Substitutions in a minibinder against a fungal CFEM domain-containing protein

The target was a CFEM domain-containing protein from Dothideomycetes, modelled with the sequence: MHFTSIATLFSVLAVANAQLTYNITQASAPGNMAKYRCLNNSKLKGWLPGCIYDCQVQASMLDGCAAEDFACHCVNHYKYSQLIEPCAIPPGLGGRGHCTVNDLYNARPVVSDMCNFFNATVYKSYEGCPQKLSTAVTYGIIANEGVEITE

The starting design was a 74-residue minibinder: SQEQILQRSLNFLKRMRPKVLPDQKEQYDRDVAEFQRQVEEFKRLNKEGKLSPEEQEKVYEELKQMFLFLAGLQ

Predicted complex (target, then binder):
């Protein structure tokens, strides 16, 4: 009767902790501010495999962030990722999604670099940008802007 | 099967290593080694008949969540 100890040992170490996953020196590398300046879907589409991009567009509308606010998506990365998973992860890796293993392989460094930048800098690259940003998330603000968490 | 999916997941994580950011590689290696250890323990307990169907599903779902974290989708 040792199943109790194995269940305890299998506690998920899912660290949604931005300070453990970002590197300020890497985020501040020359060129990164320009690279991520006003980052939107049009720019991101050129960096991601097409299948992963399509999955992230759906998730970006549902995670409680403004759709093109990638600082918010990266700070709220757990929720954003949970919404991508059902679309992206293929059955061979235990999912219900339709992206390939190679799509996942190629997407990871893009997402990791992007979210390292935004967790370190938050809205610094978005100053003066035209897109809507999620500077405050409350029932009133979400409802008033007509963007709802589809819950 | 759950064991085949977990084995493919482990193999994917090993293949992914070159795409992990340089300052994350040491922690990634430790986490993948722990994932591998837990997958092997799950297989051993299954072979020994020590997990009920309910326990098998619970452990599998926890290992799936660990995989998603390591794959960079969480």
């Amino acid at each position: 009767m040792h199943f109790t100890s194995i269940a305890t040992l299998f506690s998920v170490l899912a660290v949604a902790n931005a300070q453990l996953t970002y590197n300020i020196t890497q985020a501040s590398a020359p060129g990164n501010m320009a690279k991520y300046r006003c980052l939107n879907n049009s720019k991101l589409k050129g960096w991601l495999p097409g299948c992963i991009y399509d999955c992230q567009v759906q998730a970006s509308m549902l995670d409680g962030c403004a759709a093109e606010d990638f600082a918010c998506h990266c700070v709220n990365h757990y929720k954003y990722s949970q919404l991508i998973e059902p679309c992206a992860i293929p059955p061979g890796l235990g999912g219900r999604g339709h992206c390939t293993v190679n799509d996942l392989y190629n997407a990871r460094p893009v997402v990791s670099d992007m979210c390292n930048f935004f967790n370190a800098t938050v809205y610094k690259s978005y100053e003066g940008c035209p897109q809507k940003l999620s500077t405050a998330v409350t029932y009133g603000i979400i409802a008033n802007e007509g963007v709802e968490i589809t819950e | 099967s759950q064991e085949q999916i977990l084995q493919r997941s482990l193999n994917f994580l090993k293949r992914m290593r070159p795409k992990v950011l340089p300052d994350q590689k040491e922690q990634y290696d430790r986490d993948v080694a722990e994932f591998q250890r837990q997958v092997e323990e799950f297989k051993r307990l299954n072979k020994e008949g020590k997990l009920s169907p309910e326990e098998q599903e619970k452990v599998y779902e926890e290992l799936k969540q660990m995989f998603l974290f390591l794959a960079g989708l969480q």

All structures were computed, and every statement about binding rests on a prediction of the interface rather than a measurement.

In the starting binder, F69->Y made no real difference to predicted binding. The phenylalanine, on the third helix, had rested against target V15, whereas the tyrosine found no steady partner. That hydrophobic contact therefore seemed dispensable, and the starting design remained the incumbent.

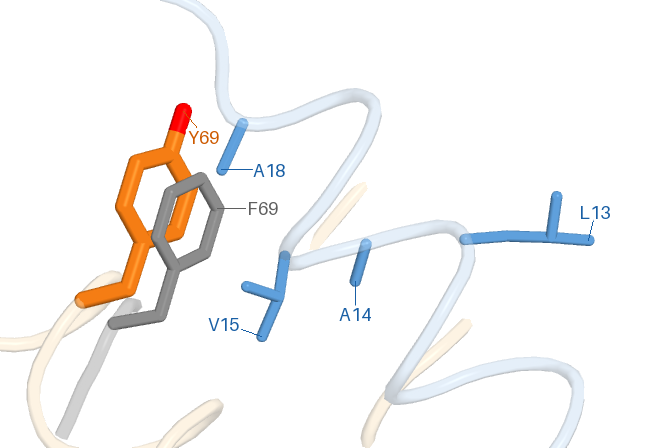
F69->Y beside target L13, A14, V15 and A18, with the old side chain in gray, the new one in orange and target residues in blue. In every panel, a dashed line is a polar contact in that particular model; only those that persist from model to model count as bonds in the text.

The predicted outcome of M16->F/Q38->V was a large loss of binding. M16, on the first helix, had packed against target Y105 and R108, while Q38, on the second, only grazed target L9. The variant could not be placed reliably on the target. A rigid ring may have fitted poorly where flexible methionine had lain, but neither substitution was tested alone.

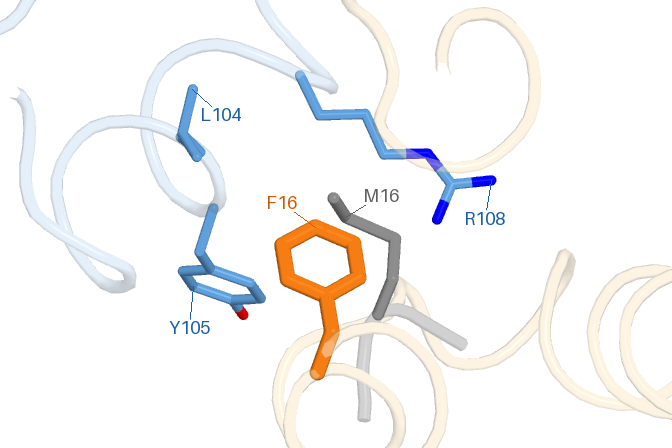
M16->F beside target L104, Y105 and R108.

The effect of R8->N/M16->E on modelled binding was detrimental. R8, on the first helix, had touched target G92 and hydrogen-bonded to its backbone. The variant's pose was too uncertain to assign new contacts. Both poorly placed variants had lost M16, which suggested, without proving, that the surface at target Y105 and R108 preferred a pliable nonpolar chain.

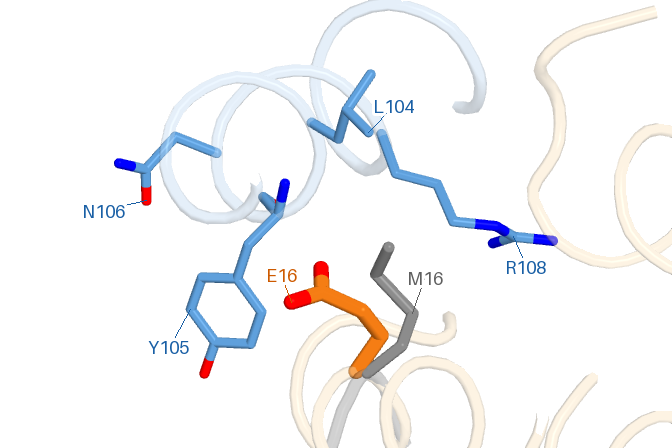
M16->E near target L104, Y105, N106 and R108, with the variant laid onto the earlier design's pose.

The D23->H variant's predicted affinity rose far above that of the incumbent. The aspartate, on the binder's second helix, had touched and hydrogen-bonded to target N23. Histidine gave up that bond but packed against both Y22 and N23 of the target, and binder Q74 gained contact with target H77. A largely neutral ring may have suited this patch better than a carboxylate, which is costly to remove from water. This variant became the incumbent.

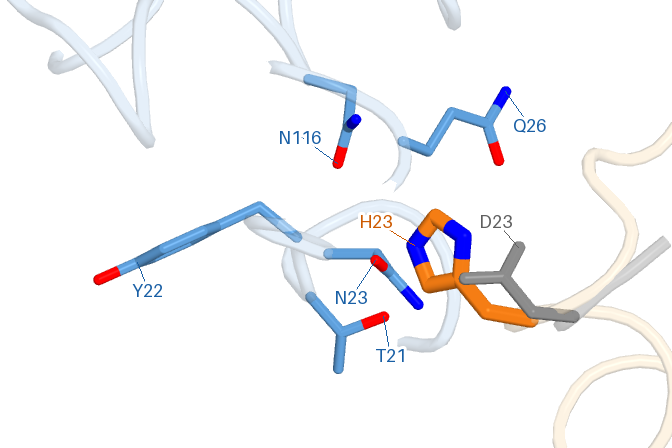
D23->H among target T21, Y22, N23, Q26 and N116.

In this new background, R8->N left computed binding essentially unchanged. Asparagine lost the arginine's packing against target G92 but preserved the hydrogen bond to its backbone, so a shorter polar side chain appeared sufficient. The incumbent kept R8.

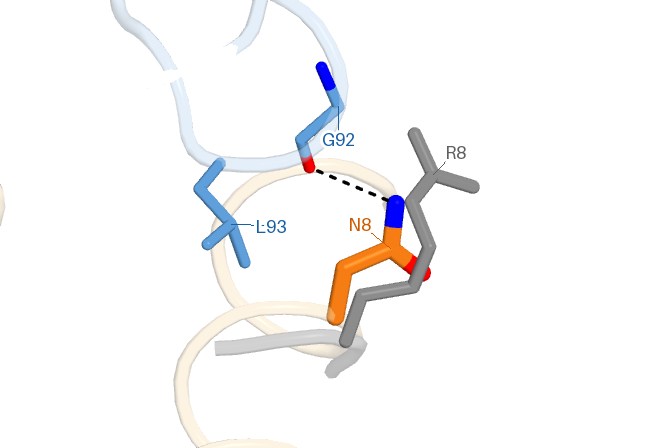
R8->N beside target G92 and L93.

The outcome of L68->Y was a gain in predicted binding. The leucine, on the third helix, had lain against target E85 and I89. Tyrosine kept both contacts, reached target P86 and hydrogen-bonded to the backbone of target G94. Nearby, binder F67 met target I89 and binder L73 met target Y80. The ring plausibly extended the packing surface while holding its hydroxyl within reach of the target loop. Y68 was carried forward with H23.

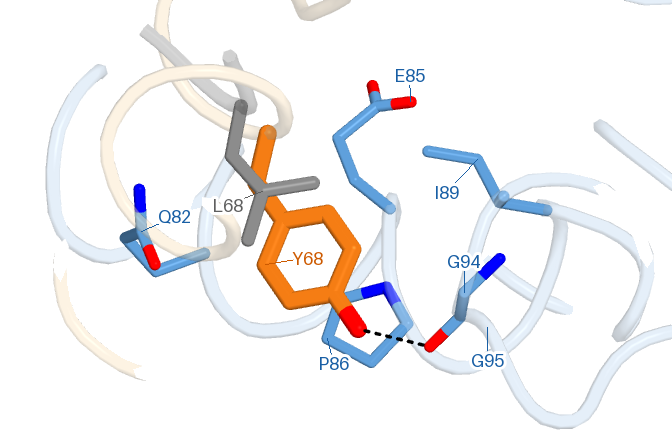
L68->Y among target Q82, E85, P86, I89, G94 and G95.

The computed effect of Q74->H was neutral. The binder's terminal glutamine had by then been resting on target R108, and histidine only brushed that residue and target H77, V111, S112 and C115. The ring apparently found no firm seat, and the incumbent stood.

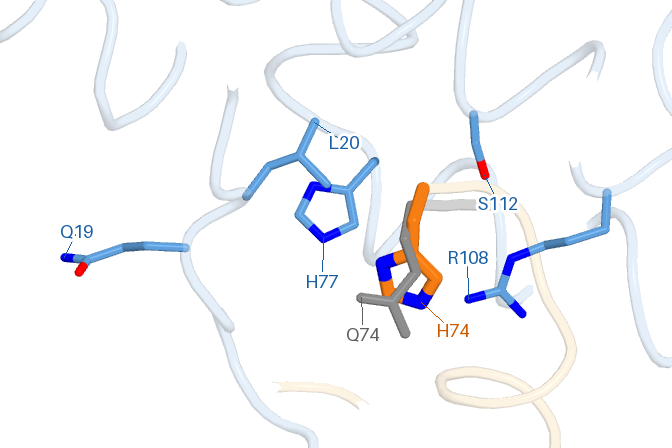
Q74->H near target Q19, L20, H77, R108 and S112.

The Q24->E/Q74->H variant's expected affinity exceeded the incumbent's. On the second helix, Q24 had scarcely reached target R108 and S112, whereas glutamate, a good hydrogen-bond acceptor, bonded to S112. H74 exchanged the glutamine's contact with target R108 for packing against target H77 and S81 and a hydrogen bond to target E85. Binder K19 also bonded to target N106 and binder L21 spread onto target P109 and D113, although binder H23 lost target Y22. Since Q74->H alone had been neutral, the gain presumably came from E24 or from the pair acting together. Both joined the incumbent.

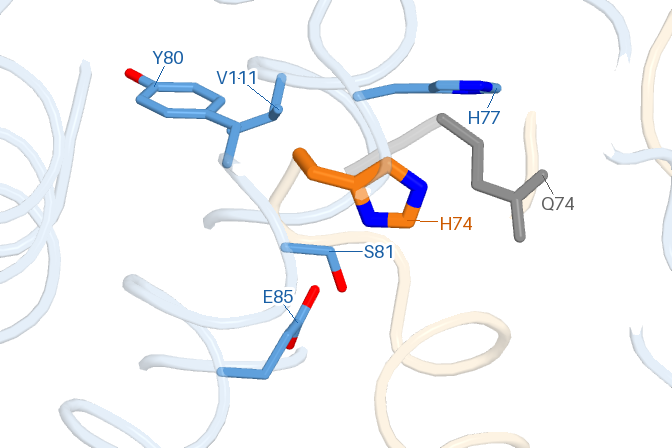
Q74->H near target H77, Y80, S81, E85 and V111, with the old binder laid onto the new pose.

In that binder, Y68->R reduced predicted binding. Arginine still lay against target E85 and I89, but lacked the tyrosine's contact with P86 and its bond to G94. The backbone hydrogen bonds from binder A71 to target R108 and from binder L73 to target E85 also disappeared. A positive charge beside the target glutamate seemed a poor exchange for the phenol ring.

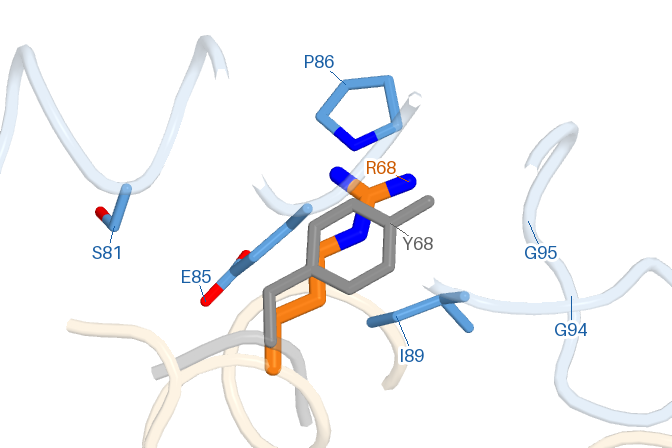
Y68->R among target S81, E85, P86, I89, G94 and G95.

The modelled outcome of F12->R was a severe loss of binding. From the first helix, F12 had fitted against a hydrophobic patch formed by target L93, V101, L104 and Y105. Arginine retained only L93 and V101, and the bond from binder K19 to target N106 was lost. Poorer packing and a charge placed among nonpolar groups were the likely causes.

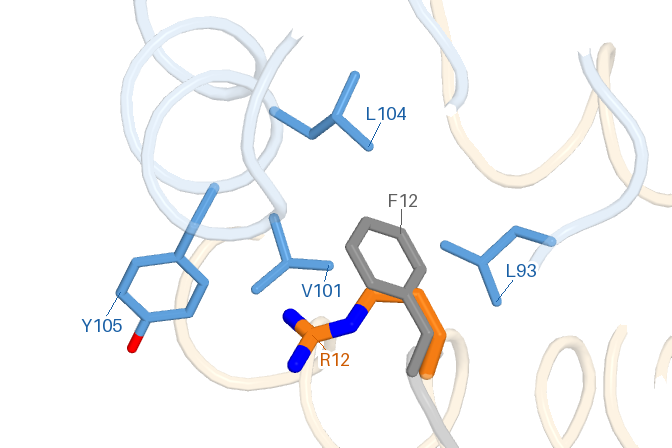
F12->R beside target L93, V101, L104 and Y105.

The effect of M66->R on predicted binding was unfavorable. The methionine, on the third helix, had no steady partner, while arginine reached target L13. However, binder L73 lost its packing against target I84 and its backbone bond to target E85, and the bond to target R108 passed from binder A71 to G72. This rearrangement of the binder's tail may have outweighed the added contact.

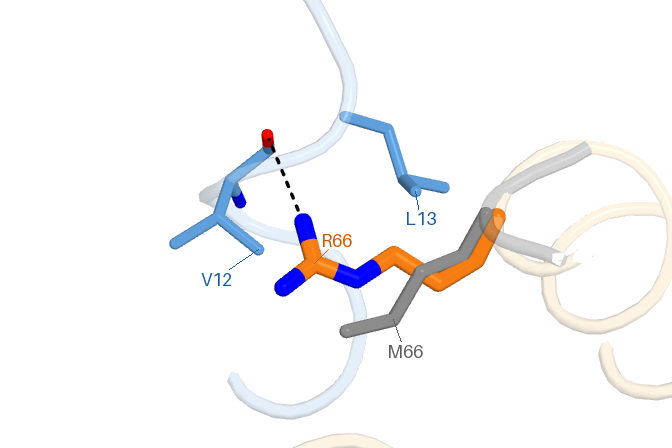
M66->R beside target V12 and L13.

The R8->N/H74->Q variant's computed affinity sank below the incumbent's. N8 again kept the bond to the backbone of target G92. Glutamine, however, only skimmed target H77, lacking the histidine's contact with S81 and its bond to E85. As R8->N had earlier been neutral, losing H74 was the likelier cause, although it was not isolated in this background.

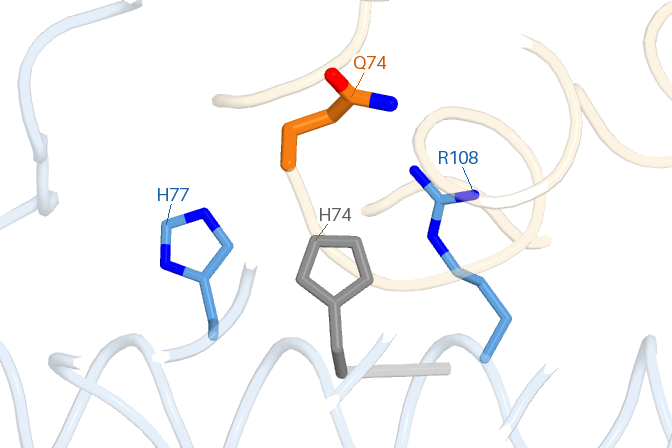
H74->Q near target H77 and R108, with the old binder laid onto the new pose.

In the same incumbent, A71->F sharply reduced modelled binding. The alanine, late in the third helix, had engaged target R108 through its backbone. Phenylalanine kept that bond and added packing against target E85, L104 and R108, but binder F12 and M16 both lost target Y105, and binder K19 lost target N106. The bulky ring probably acted as a wedge, gaining local contacts at the expense of the first helix.

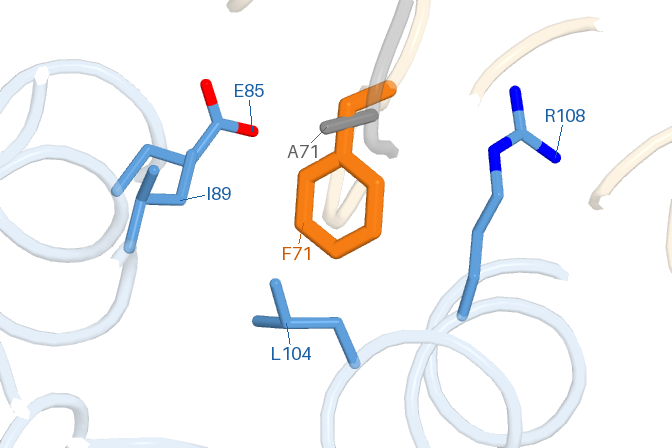
A71->F among target E85, I89, L104 and R108.

The outcome of K50->V was no real change in predicted binding. Neither side chain, in the loop between the second and third helices, made lasting contact with the target. The neighboring binder L51 lost its contact with target I6, at no evident cost.

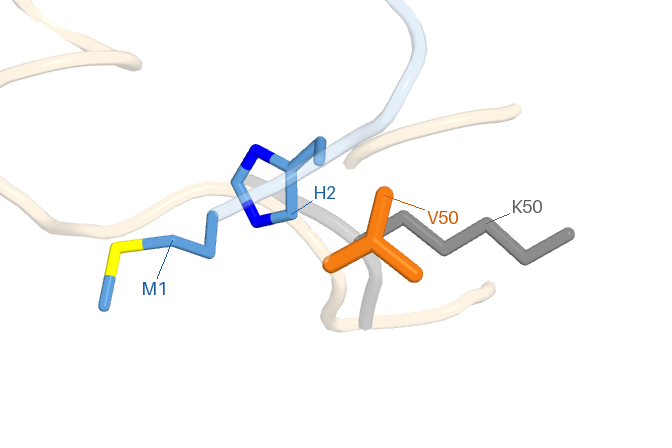
K50->V near target M1 and H2.

The computed effect of E62->F on binding was detrimental. At this third-helix position, glutamate and phenylalanine alike only grazed target F10, so the local contacts did not explain the result. Farther away, binder R8 lost its packing against target G92, and binder L73 lost target I84 and its backbone bond to target E85, hinting at an indirect effect.

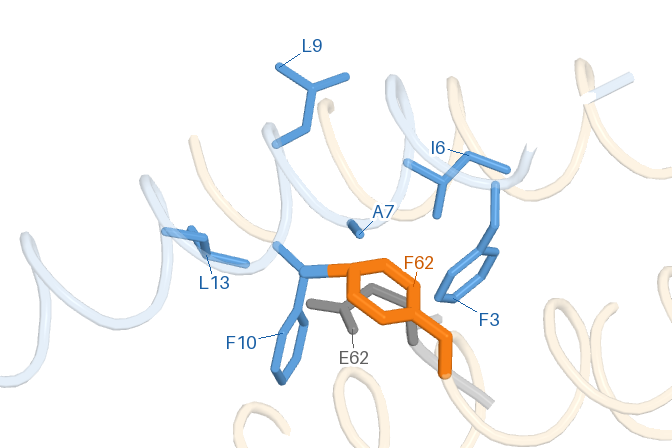
E62->F near target F3, I6, A7, L9, F10 and L13.

The Y68->K variant's predicted affinity fell far below the incumbent's. Like leucine and arginine, lysine reached target E85 and I89 but neither touched P86 nor bonded to G94. Binder L73 also lost its hold on target E85. Every alternative to tyrosine thus lacked the same interactions, which supported their importance, although this did not explain why lysine fared worse than arginine.

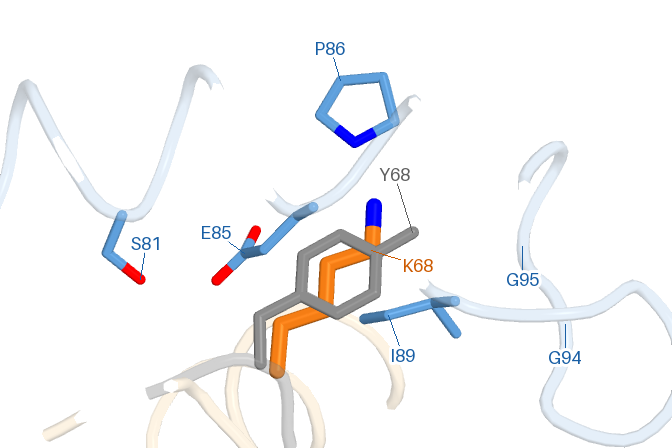
Y68->K among target S81, E85, P86, I89, G94 and G95.

In this binder, R15->K did not appreciably alter expected binding. Both side chains extended from the first helix to make only glancing contact with target Y105, consistent with a peripheral position that accepted either basic residue. R15 was retained.

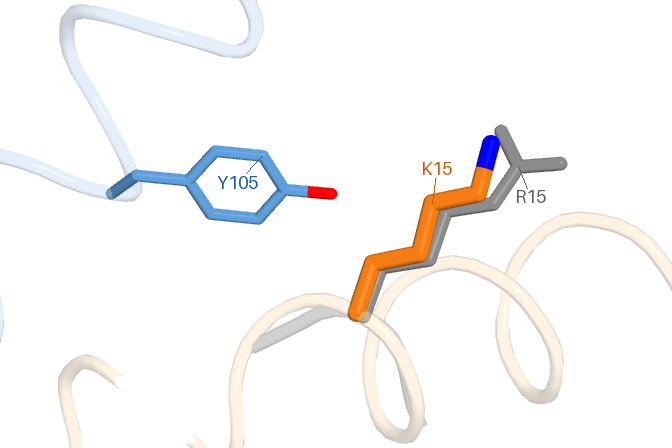
R15->K beside target Y105.

The modelled outcome of Y60->L was little or no change in binding. The tyrosine, on the third helix, had only just reached target G94, and leucine had no steady partner. Binder K64 lost target G94, while binder R37 bonded to the backbone of target L9 and binder L73 met target A107. The ring seemed to contribute little, and the incumbent was unchanged.

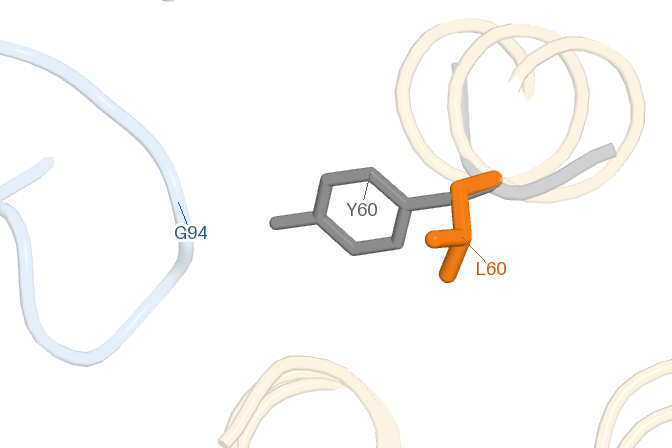
Y60->L near target G94.

The effect of L45->V/L73->Y on predicted binding was adverse. L45, on the second helix, had brushed target I6 and L9, and valine made no steady contact. In the tail, L73 had packed against target I84 and E85 and bonded to E85 through its backbone. Tyrosine instead lay against target H77, Y80, V111, S112 and C115 and bonded to the backbone of target H73. Binder K19 lost target N106, and binder H23 lost target Q26. The larger ring may have displaced the tail, but its effect could not be separated from that of L45->V.

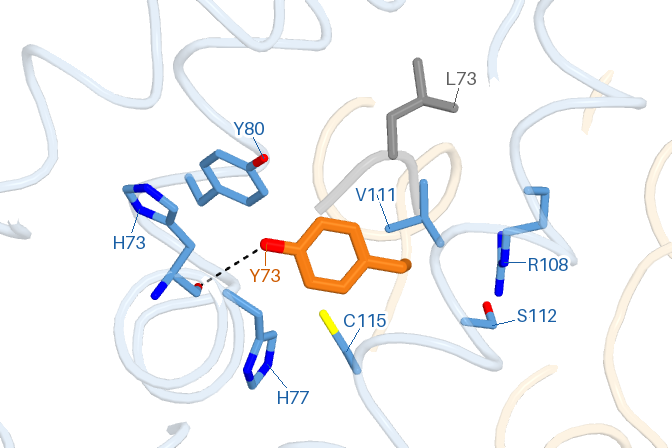
L73->Y among target H73, H77, Y80, R108, V111, S112 and C115, with the old binder laid onto the new pose.

The best design overall carried D23->H/Q24->E/L68->Y/Q74->H. Its interface was confidently modelled, and it was predicted to bind far better than the start. Its sequence was: SQEQILQRSLNFLKRMRPKVLPHEKEQYDRDVAEFQRQVEEFKRLNKEGKLSPEEQEKVYEELKQMFYFLAGLH

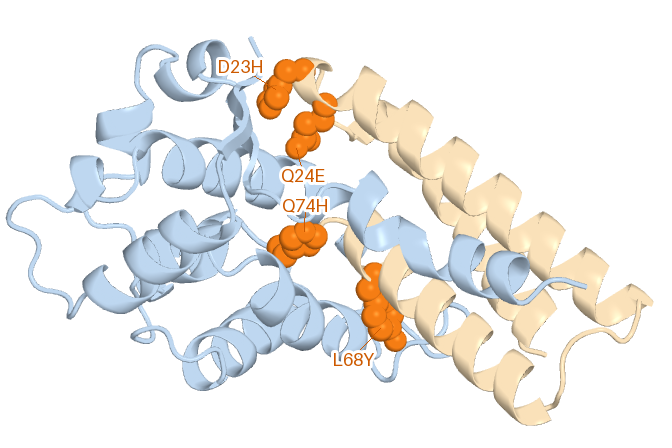
The whole final complex, with the target in pale blue, the binder in pale orange and side chains that differ from the start as orange spheres.

Taken together, the predictions favored a binder with a nonpolar face on its first helix: phenylalanine at position 12 against target L93, V101, L104 and Y105 and, on the evidence of paired substitutions only, methionine at 16 against target Y105 and R108. On the second helix they preferred histidine to aspartate at 23, beside target N23. Glutamate at 24, bonded to target S112, was favored in combination with histidine at 74, which engaged target H77, S81 and E85. On the third helix, position 68 was best served by tyrosine, spanning target E85, P86 and I89 and bonding to G94, and position 71 by a small residue whose backbone met target R108. Leucine at 73 appeared to seat the tail against target I84 and E85.

The predictions disfavored a positive charge at binder positions 12, 66 and 68, and phenylalanine at 62 or 71, while tolerating the substitutions tried at 8, 15, 50, 60 and 69. Additional contact was not enough in itself: larger side chains that reached new target residues were associated with weaker predicted binding when the first helix or the tail lost its existing hold.